The target is mitochondrial inner membrane protease subunit 2 from Strongyloides.

Target sequence: MAKKVVKYSFIAFLSGTFIVDRIGFPTTVVGCSMEPTLNGISRRDSYFTVKDIVWINRIKRNPQKSDIIAFIHPNNRNVLMIKRVIGIEGERKRFPKINDGRYFQIPQNFLCVGSDNKIKNISSDSYNFGPIPKGLVIGTATHIIWPPSRWGKLI

Starting minibinder, the first parent: SDDDEFEKKLKKALKKYGDDGYDPSSDSDQEGKTLFGIVFKALADPDLEDDDPETYKKLLKVFGRLRKELQKRTGKTYGELPFEAMEN

Predicted structure:
């Protein structure tokens, strides 16, 4: 009896890891950097802090401009970030703290990412760390799947 | 060719920095920047995780180690390092 429980728990674990590794997974959005797109407050939700849950699509690994992506933080490989693609390879960008404030061309297979929240001082995007290599991208956030008041495709 | 030389340097970097006993503090600053640029370019490949997941995992480990060491030595942040590496 105990051996069957261990067996089925192991099979469920392996199946879950395959889905997360190859297809996609849900994740809770923590923080305010993507407000109001993510974790925006509707009037109906005003007396509860409700964090958005988004679907991360692992199949689409070549993001386009305006996609919202999940990626490994370039300064800490244990931190997963969610930001918007604001620049793709070949585009010219300028950030005050990057390249001595001068314009640069985004290198091949690199992306610049930005935060949708324009009101708060946000420091964990390309304004702080510059372009990131596409290999750090885990997937594309495609939908808000929770709460129901915010269900929908991300734009 | 340039692709063969890049692959040789990449394999050397992964073997060297993937070894738990290796201390990167013994490298010169220029050697560290060159190796960081090689690992950085390899991580640009968006298909690497699917095509060679073991190399991808090693690259992430090595990327973290080189990045921390270069930051200690130079005081430069991640945002400054890509431009120096790509000049070569």

All structures and binding effects here are computed predictions that would need testing by experiment.

## Y56→R

Binder Y56, in helix 3, rests against target G135 and hydrogen-bonds to its backbone. What happens with arginine in its place?

Predicted binding is reduced, and the parent stays. The variant cannot be placed reliably on the target, so its contacts are unknown. A flat ring probably suits the exposed backbone of a glycine better than a flexible, charged chain does.

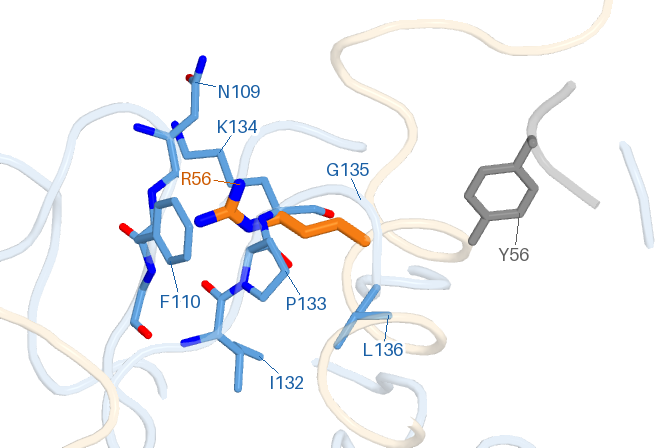
Y56→R laid onto the parent's pose near target P133, K134, G135 and L136, with the old side chain gray, the new one orange and target residues blue. Throughout, dashed lines are the polar contacts of just the one model drawn; the description keeps to bonds found in a majority of the models.

## A44→W

Binder A44, in helix 2, sets its methyl group against target F110. How does tryptophan fare here?

The variant underperforms in silico and is dropped. No dependable bound arrangement emerges, which may mean that the large indole ring lacks room between the helix and the target.

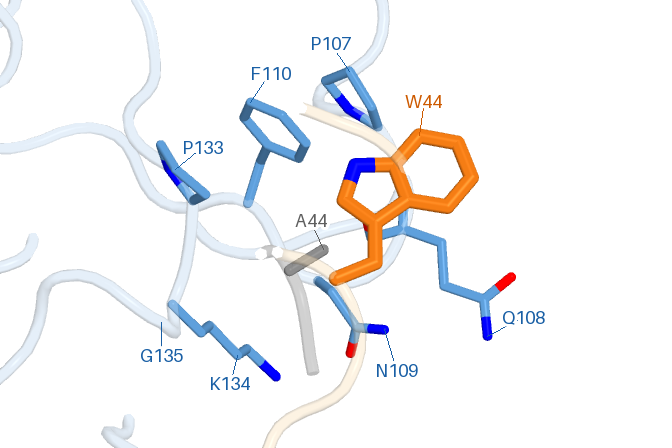
A44→W beside target N109, F110 and P133.

## Y78→E

Binder Y78, in helix 4, lies against target P74 and F129 and hydrogen-bonds to the backbone of P131. What does a swap to glutamate do?

It is predicted to destabilize the complex, so tyrosine stays. The variant's position on the target is uncertain. Glutamate likely fits poorly because it brings charge to a nonpolar patch and cannot donate a hydrogen bond as the tyrosine hydroxyl can.

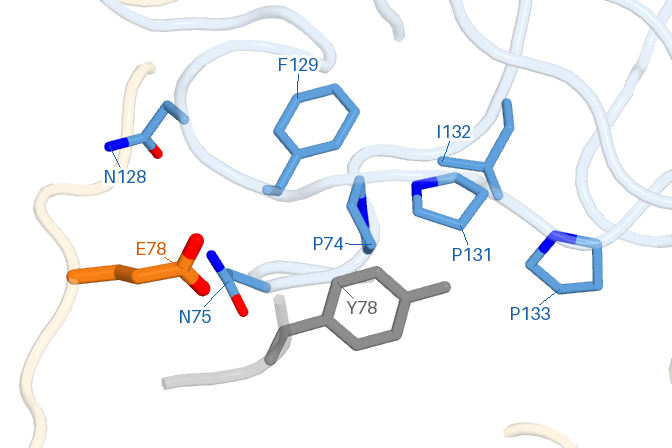
Y78→E overlaid on the parent's pose, with target P74, F129 and P131.

## P82→F

Binder P82, in helix 4, makes no lasting contact with the target. What follows when it becomes phenylalanine?

Predicted binding is greatly improved, and this variant becomes the parent. The new ring meets target P107, F110 and P131. Elsewhere, binder L43 gains contact with target G135 and L136, and binder A44 with target N109, while binder F63 leaves target P74. The ring probably covers a hydrophobic patch that proline left open. Removing proline, which lacks a backbone NH, may also steady the helix.

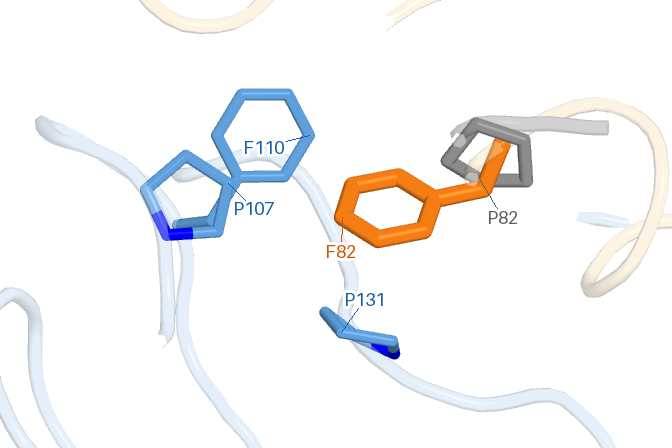
P82→F with target P107, F110 and P131.

## R67→H

In the new parent, binder R67 in helix 3 leans on target N75 and hydrogen-bonds to the backbones of P74 and N75. How does histidine compare?

It is inferior by the score and is not kept. Histidine still touches target N75 and bonds to the P74 backbone, but its bond to N75 now goes to the side chain. Binder Q71 loses its hydrogen bond to target N75, and binder L43 and A44 lose their packing against target G135 and N109, respectively. Arginine's reach and positive charge may suit this loop's backbone carbonyls better.

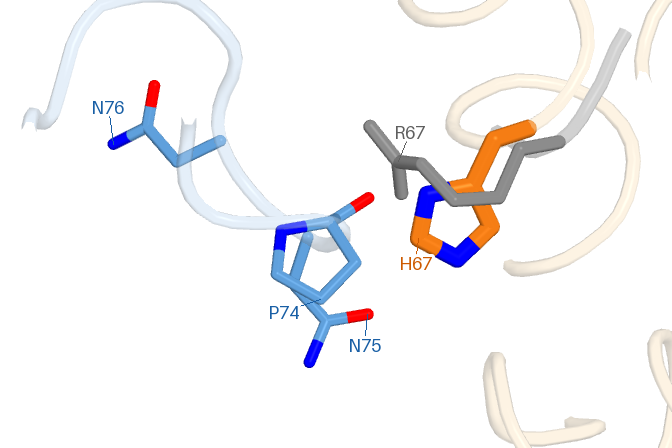
R67→H next to target P74, N75 and N76.

## L43→Y

Binder L43, in helix 2, nestles against target P133, G135 and L136, and its backbone hydrogen-bonds to that of G135. What is the effect of tyrosine?

Predicted binding is sharply reduced, and leucine is retained. Tyrosine keeps the backbone bond, adds another to the backbone of target G135, and still touches G135 and L136. It loses target P133, which binder A44 now contacts. The likely lesson is that leucine's shape matters more here than an added hydrogen bond.

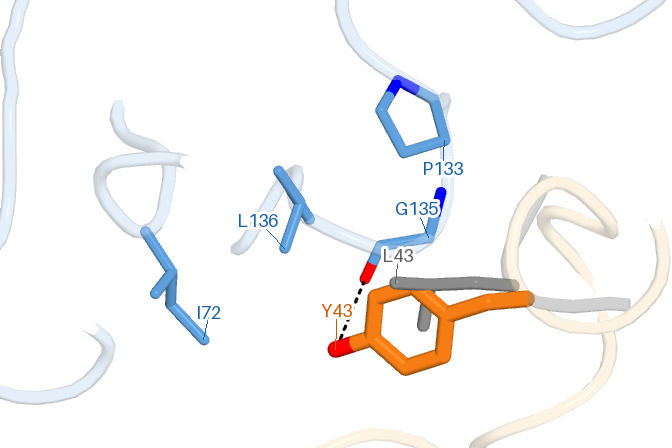
L43→Y among target I72, P133, G135 and L136.

## R67→D

Binder R67 still touches target N75 and bonds to the backbones of P74 and N75. What if it becomes aspartate?

The variant underperforms in silico by a wide margin and is set aside. Its bound structure is too uncertain to give contacts. Aspartate is short, negative and unable to donate hydrogen bonds to carbonyls, which could explain why it costs more than histidine, a residue that can still donate.

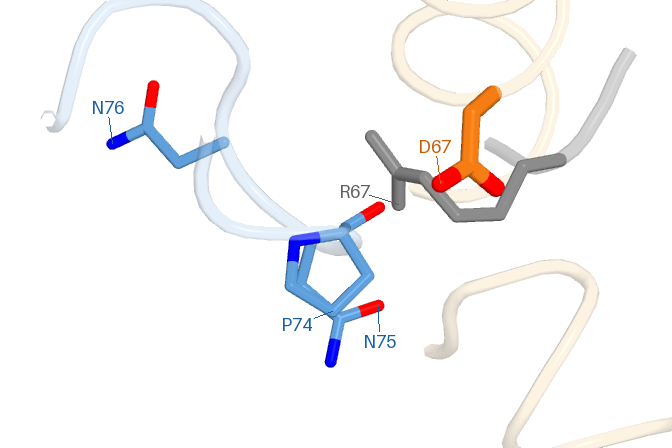
R67→D superimposed on the parent's pose by target P74, N75 and N76.

## F40→L

Binder F40, in helix 2, presses against target F110 and P133. How does the design respond to leucine?

It outperforms the parent in silico, so F40→L is carried forward with P82→F. Leucine touches the same target residues. Binder F82 now reaches target F104, binder F83 reaches target F95, and the backbone of binder Y78 bonds to target N75, while binder Q71 loses its bond to N75. A less bulky side chain may let helix 4 settle more fully onto the target.

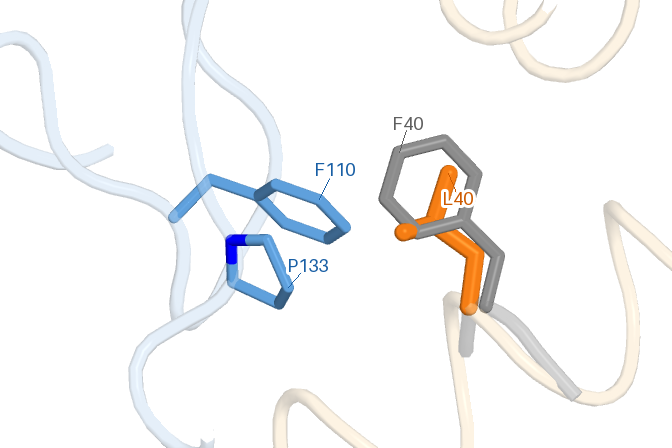
F40→L against target F110 and P133.

## A44→G

Binder A44 now contacts target N109, F110 and P133. What comes of removing its methyl group with a swap to glycine?

Predicted binding is essentially unchanged, and the parent keeps alanine. Glycine only grazes target N109, P133, K134 and G135, and binder L43 loses its packing against target G135 and L136. The methyl group seems to contribute little overall.

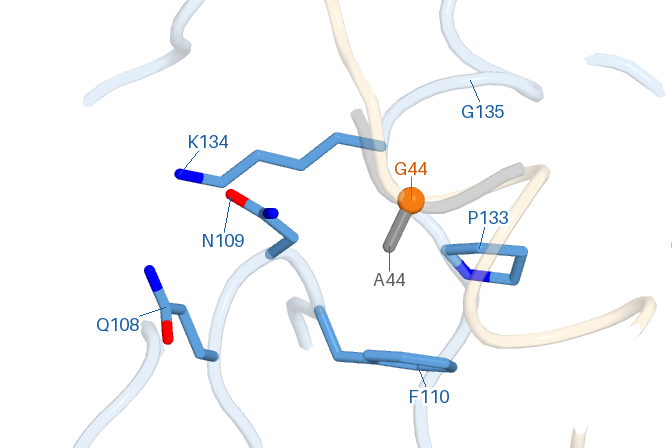
A44→G near target N109, F110, P133, K134 and G135.

## G64→D

Binder G64, in helix 3, has no consistent partner on the target. What does aspartate do there?

The variant is about level by the score and is not adopted. Aspartate touches target R77, but no salt bridge appears despite the opposite charges. Any attraction may be offset by the cost of drawing charged groups out of water.

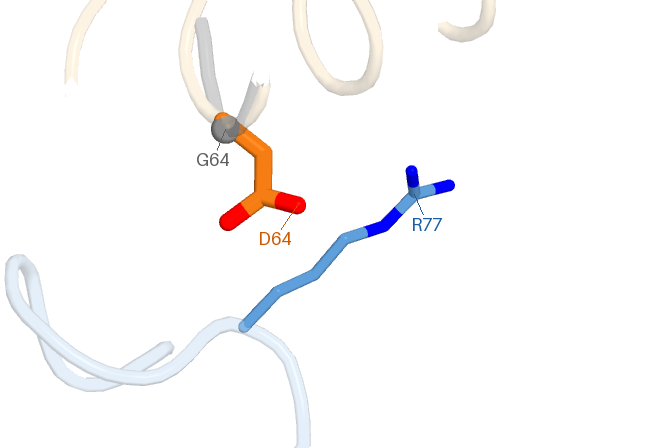
G64→D with target R77.

## E87→D

Binder E87, in helix 4, forms a salt bridge with target R102 and lies against F104. How does the shorter aspartate perform?

It roughly matches the parent in silico, and glutamate stays. Both the salt bridge and the contact with target F104 persist, suggesting that this site accepts an acidic side chain of either length.

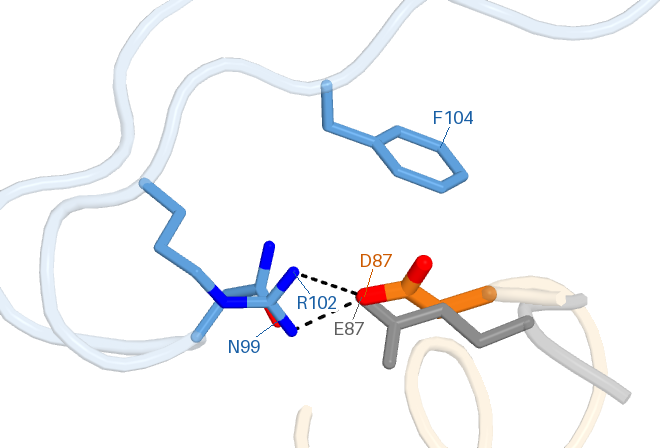
E87→D beside target N99, R102 and F104.

## F82→I

Binder F82 now sits against target F104, P107, F110 and P131. What happens when isoleucine replaces it?

The swap is predicted to destabilize the complex and is discarded. Isoleucine only brushes target F110 and P131. Binder F83 loses target F95 and G130, and target N75 regains its hydrogen bond with binder Q71 while losing the one with the binder's Y78 backbone. Like proline, isoleucine probably lacks the reach and broad face needed to cover this patch.

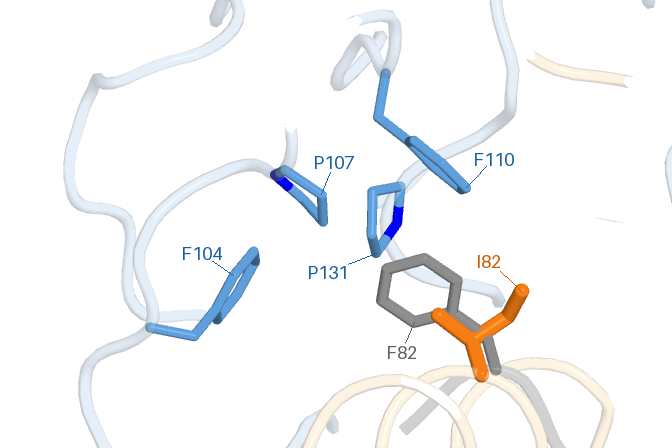
F82→I among target F104, P107, F110 and P131.

## A44→L

Binder A44 remains in contact with target N109, F110 and P133. How does leucine do in this spot?

The variant is far inferior by the score, and alanine stays. No trustworthy binding geometry is found. With glycine tolerated and both leucine and tryptophan disfavored, the position appears to have room only for a small residue, though size alone does not explain why leucine costs so much.

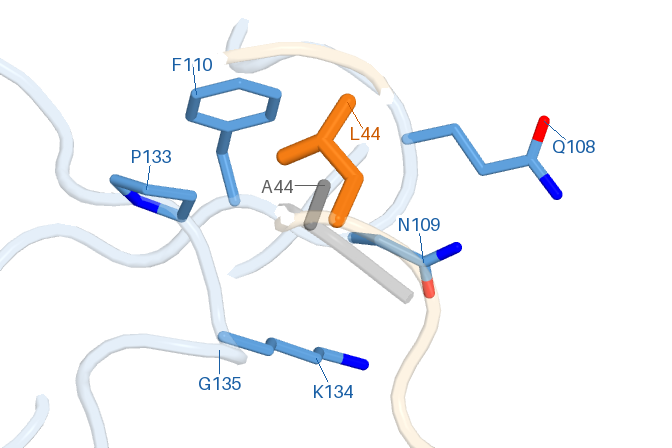
A44→L laid over the parent's pose near target N109, F110 and P133.

## L60→V

Binder L60, in helix 3, touches target I72. What results from shortening it to valine?

Predicted binding is about the same, so the parent stands. Valine makes only glancing contact with target I72 and R77, and binder M86 takes over from binder E87 against target F104. Close packing at position 60 seems not to be essential.

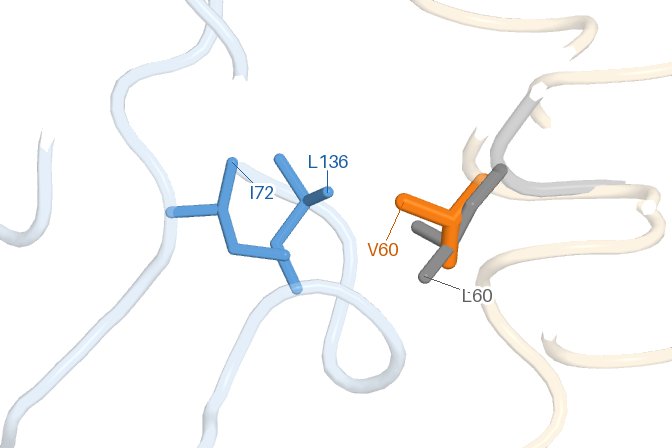
L60→V with target I72 and L136.

## G79→M

Binder G79, in helix 4, just skims target I98 and F129. What does a methionine side chain bring?

It is predicted neither to stabilize nor to destabilize the complex appreciably, and glycine is kept. Methionine makes fuller contact with target I98 and F129, but the binder's Y78 backbone loses its bond to target N75, and binder F83 loses target G130. The gains and losses may cancel.

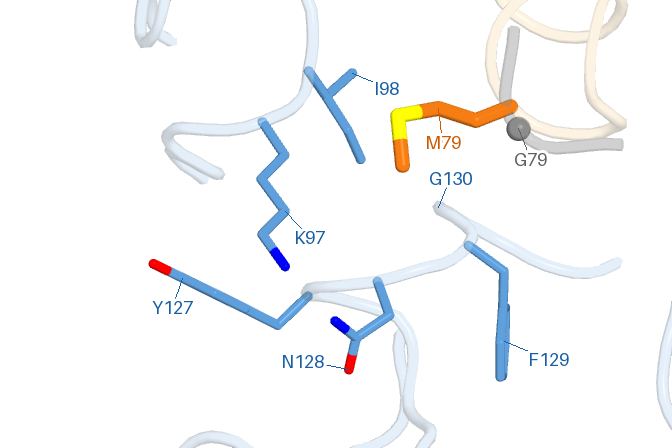
G79→M near target I98, F129 and G130.

## L40→M

Binder L40 rests on target F110 and P133. How does methionine compare?

The two are nearly equal by the score, and leucine remains. Methionine keeps target F110, but neither it nor binder L43 holds on to target P133. Binder M86 again replaces binder E87 against target F104. Leucine and methionine are both slimmer than phenylalanine, which may be what this position favors.

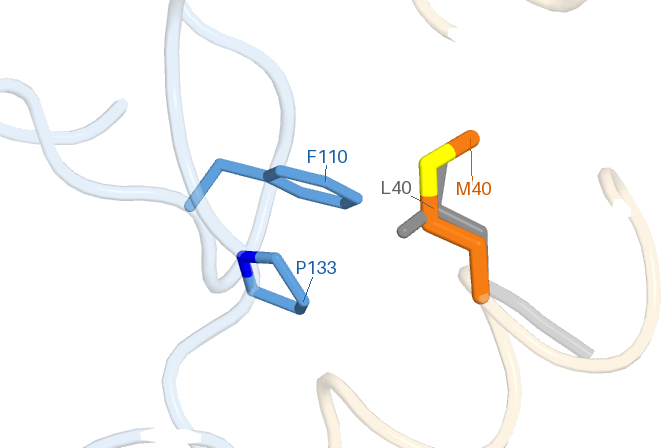
L40→M beside target F110 and P133.

## G32→L

Binder G32, in helix 2, makes no sustained contact with the target. What is the effect of leucine here?

Predicted binding is improved, and the swap is kept. Leucine has no sustained target contact either, although binder M86 gains contact with target F104. The contacts do not clearly explain the result. Leucine favors helices far more than glycine does, so it may firm up the binder's own fold.

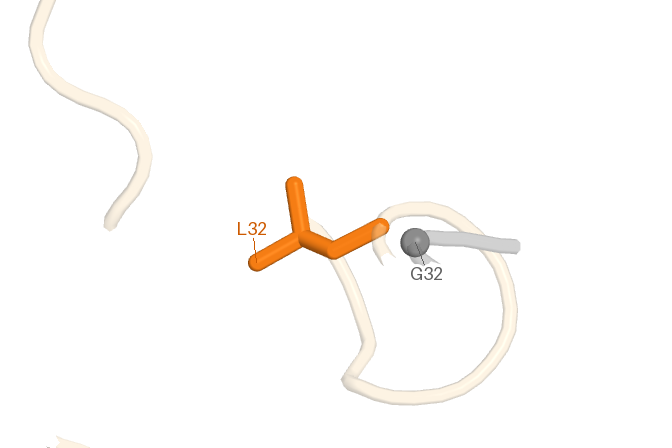
G32→L, with no target residue near enough to be drawn.

## The resulting design

The best design overall carries G32→L/F40→L/P82→F. It is far superior to the start by the score, and its interface is predicted with confidence.

Final sequence: SDDDEFEKKLKKALKKYGDDGYDPSSDSDQELKTLFGIVLKALADPDLEDDDPETYKKLLKVFGRLRKELQKRTGKTYGELFFEAMEN

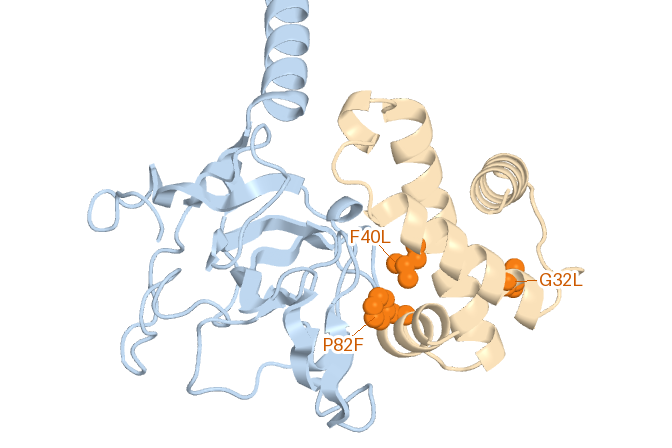
The whole final complex, with the target pale blue, the binder pale orange and the side chains that differ from the start as orange spheres.

## What this target wants

The predictions favor aromatic side chains on binder helix 4. F82 covers target F104, P107, F110 and P131, while binder Y78 lies on target P74, F129 and I132 and bonds to the P131 backbone. Binder F83 and M86 extend this nonpolar face, though neither is varied here.

On helix 2, they favor leucine or methionine at position 40 against target F110, leucine at 43 against target P133, G135 and L136, and alanine or glycine at 44. Away from the interface, leucine is preferred to glycine at 32.

On helix 3, they favor tyrosine at 56 against target G135 and a long hydrogen-bond donor, arginine, at 67 by target N75. Elsewhere, acidic binder residues pair with target arginines in the model: E49 with R58 and R61, D50 with R61, and either acid at 87 with R102. Binder positions 60, 64 and 79 tolerate the swaps tried, without clear benefit.

The predictions argue against bulky residues at binder position 44, the aromatic rings tried at 40 and 43, proline or isoleucine at 82, histidine and especially aspartate at 67, and trading the tyrosines at 56 and 78 for the charged residues tried.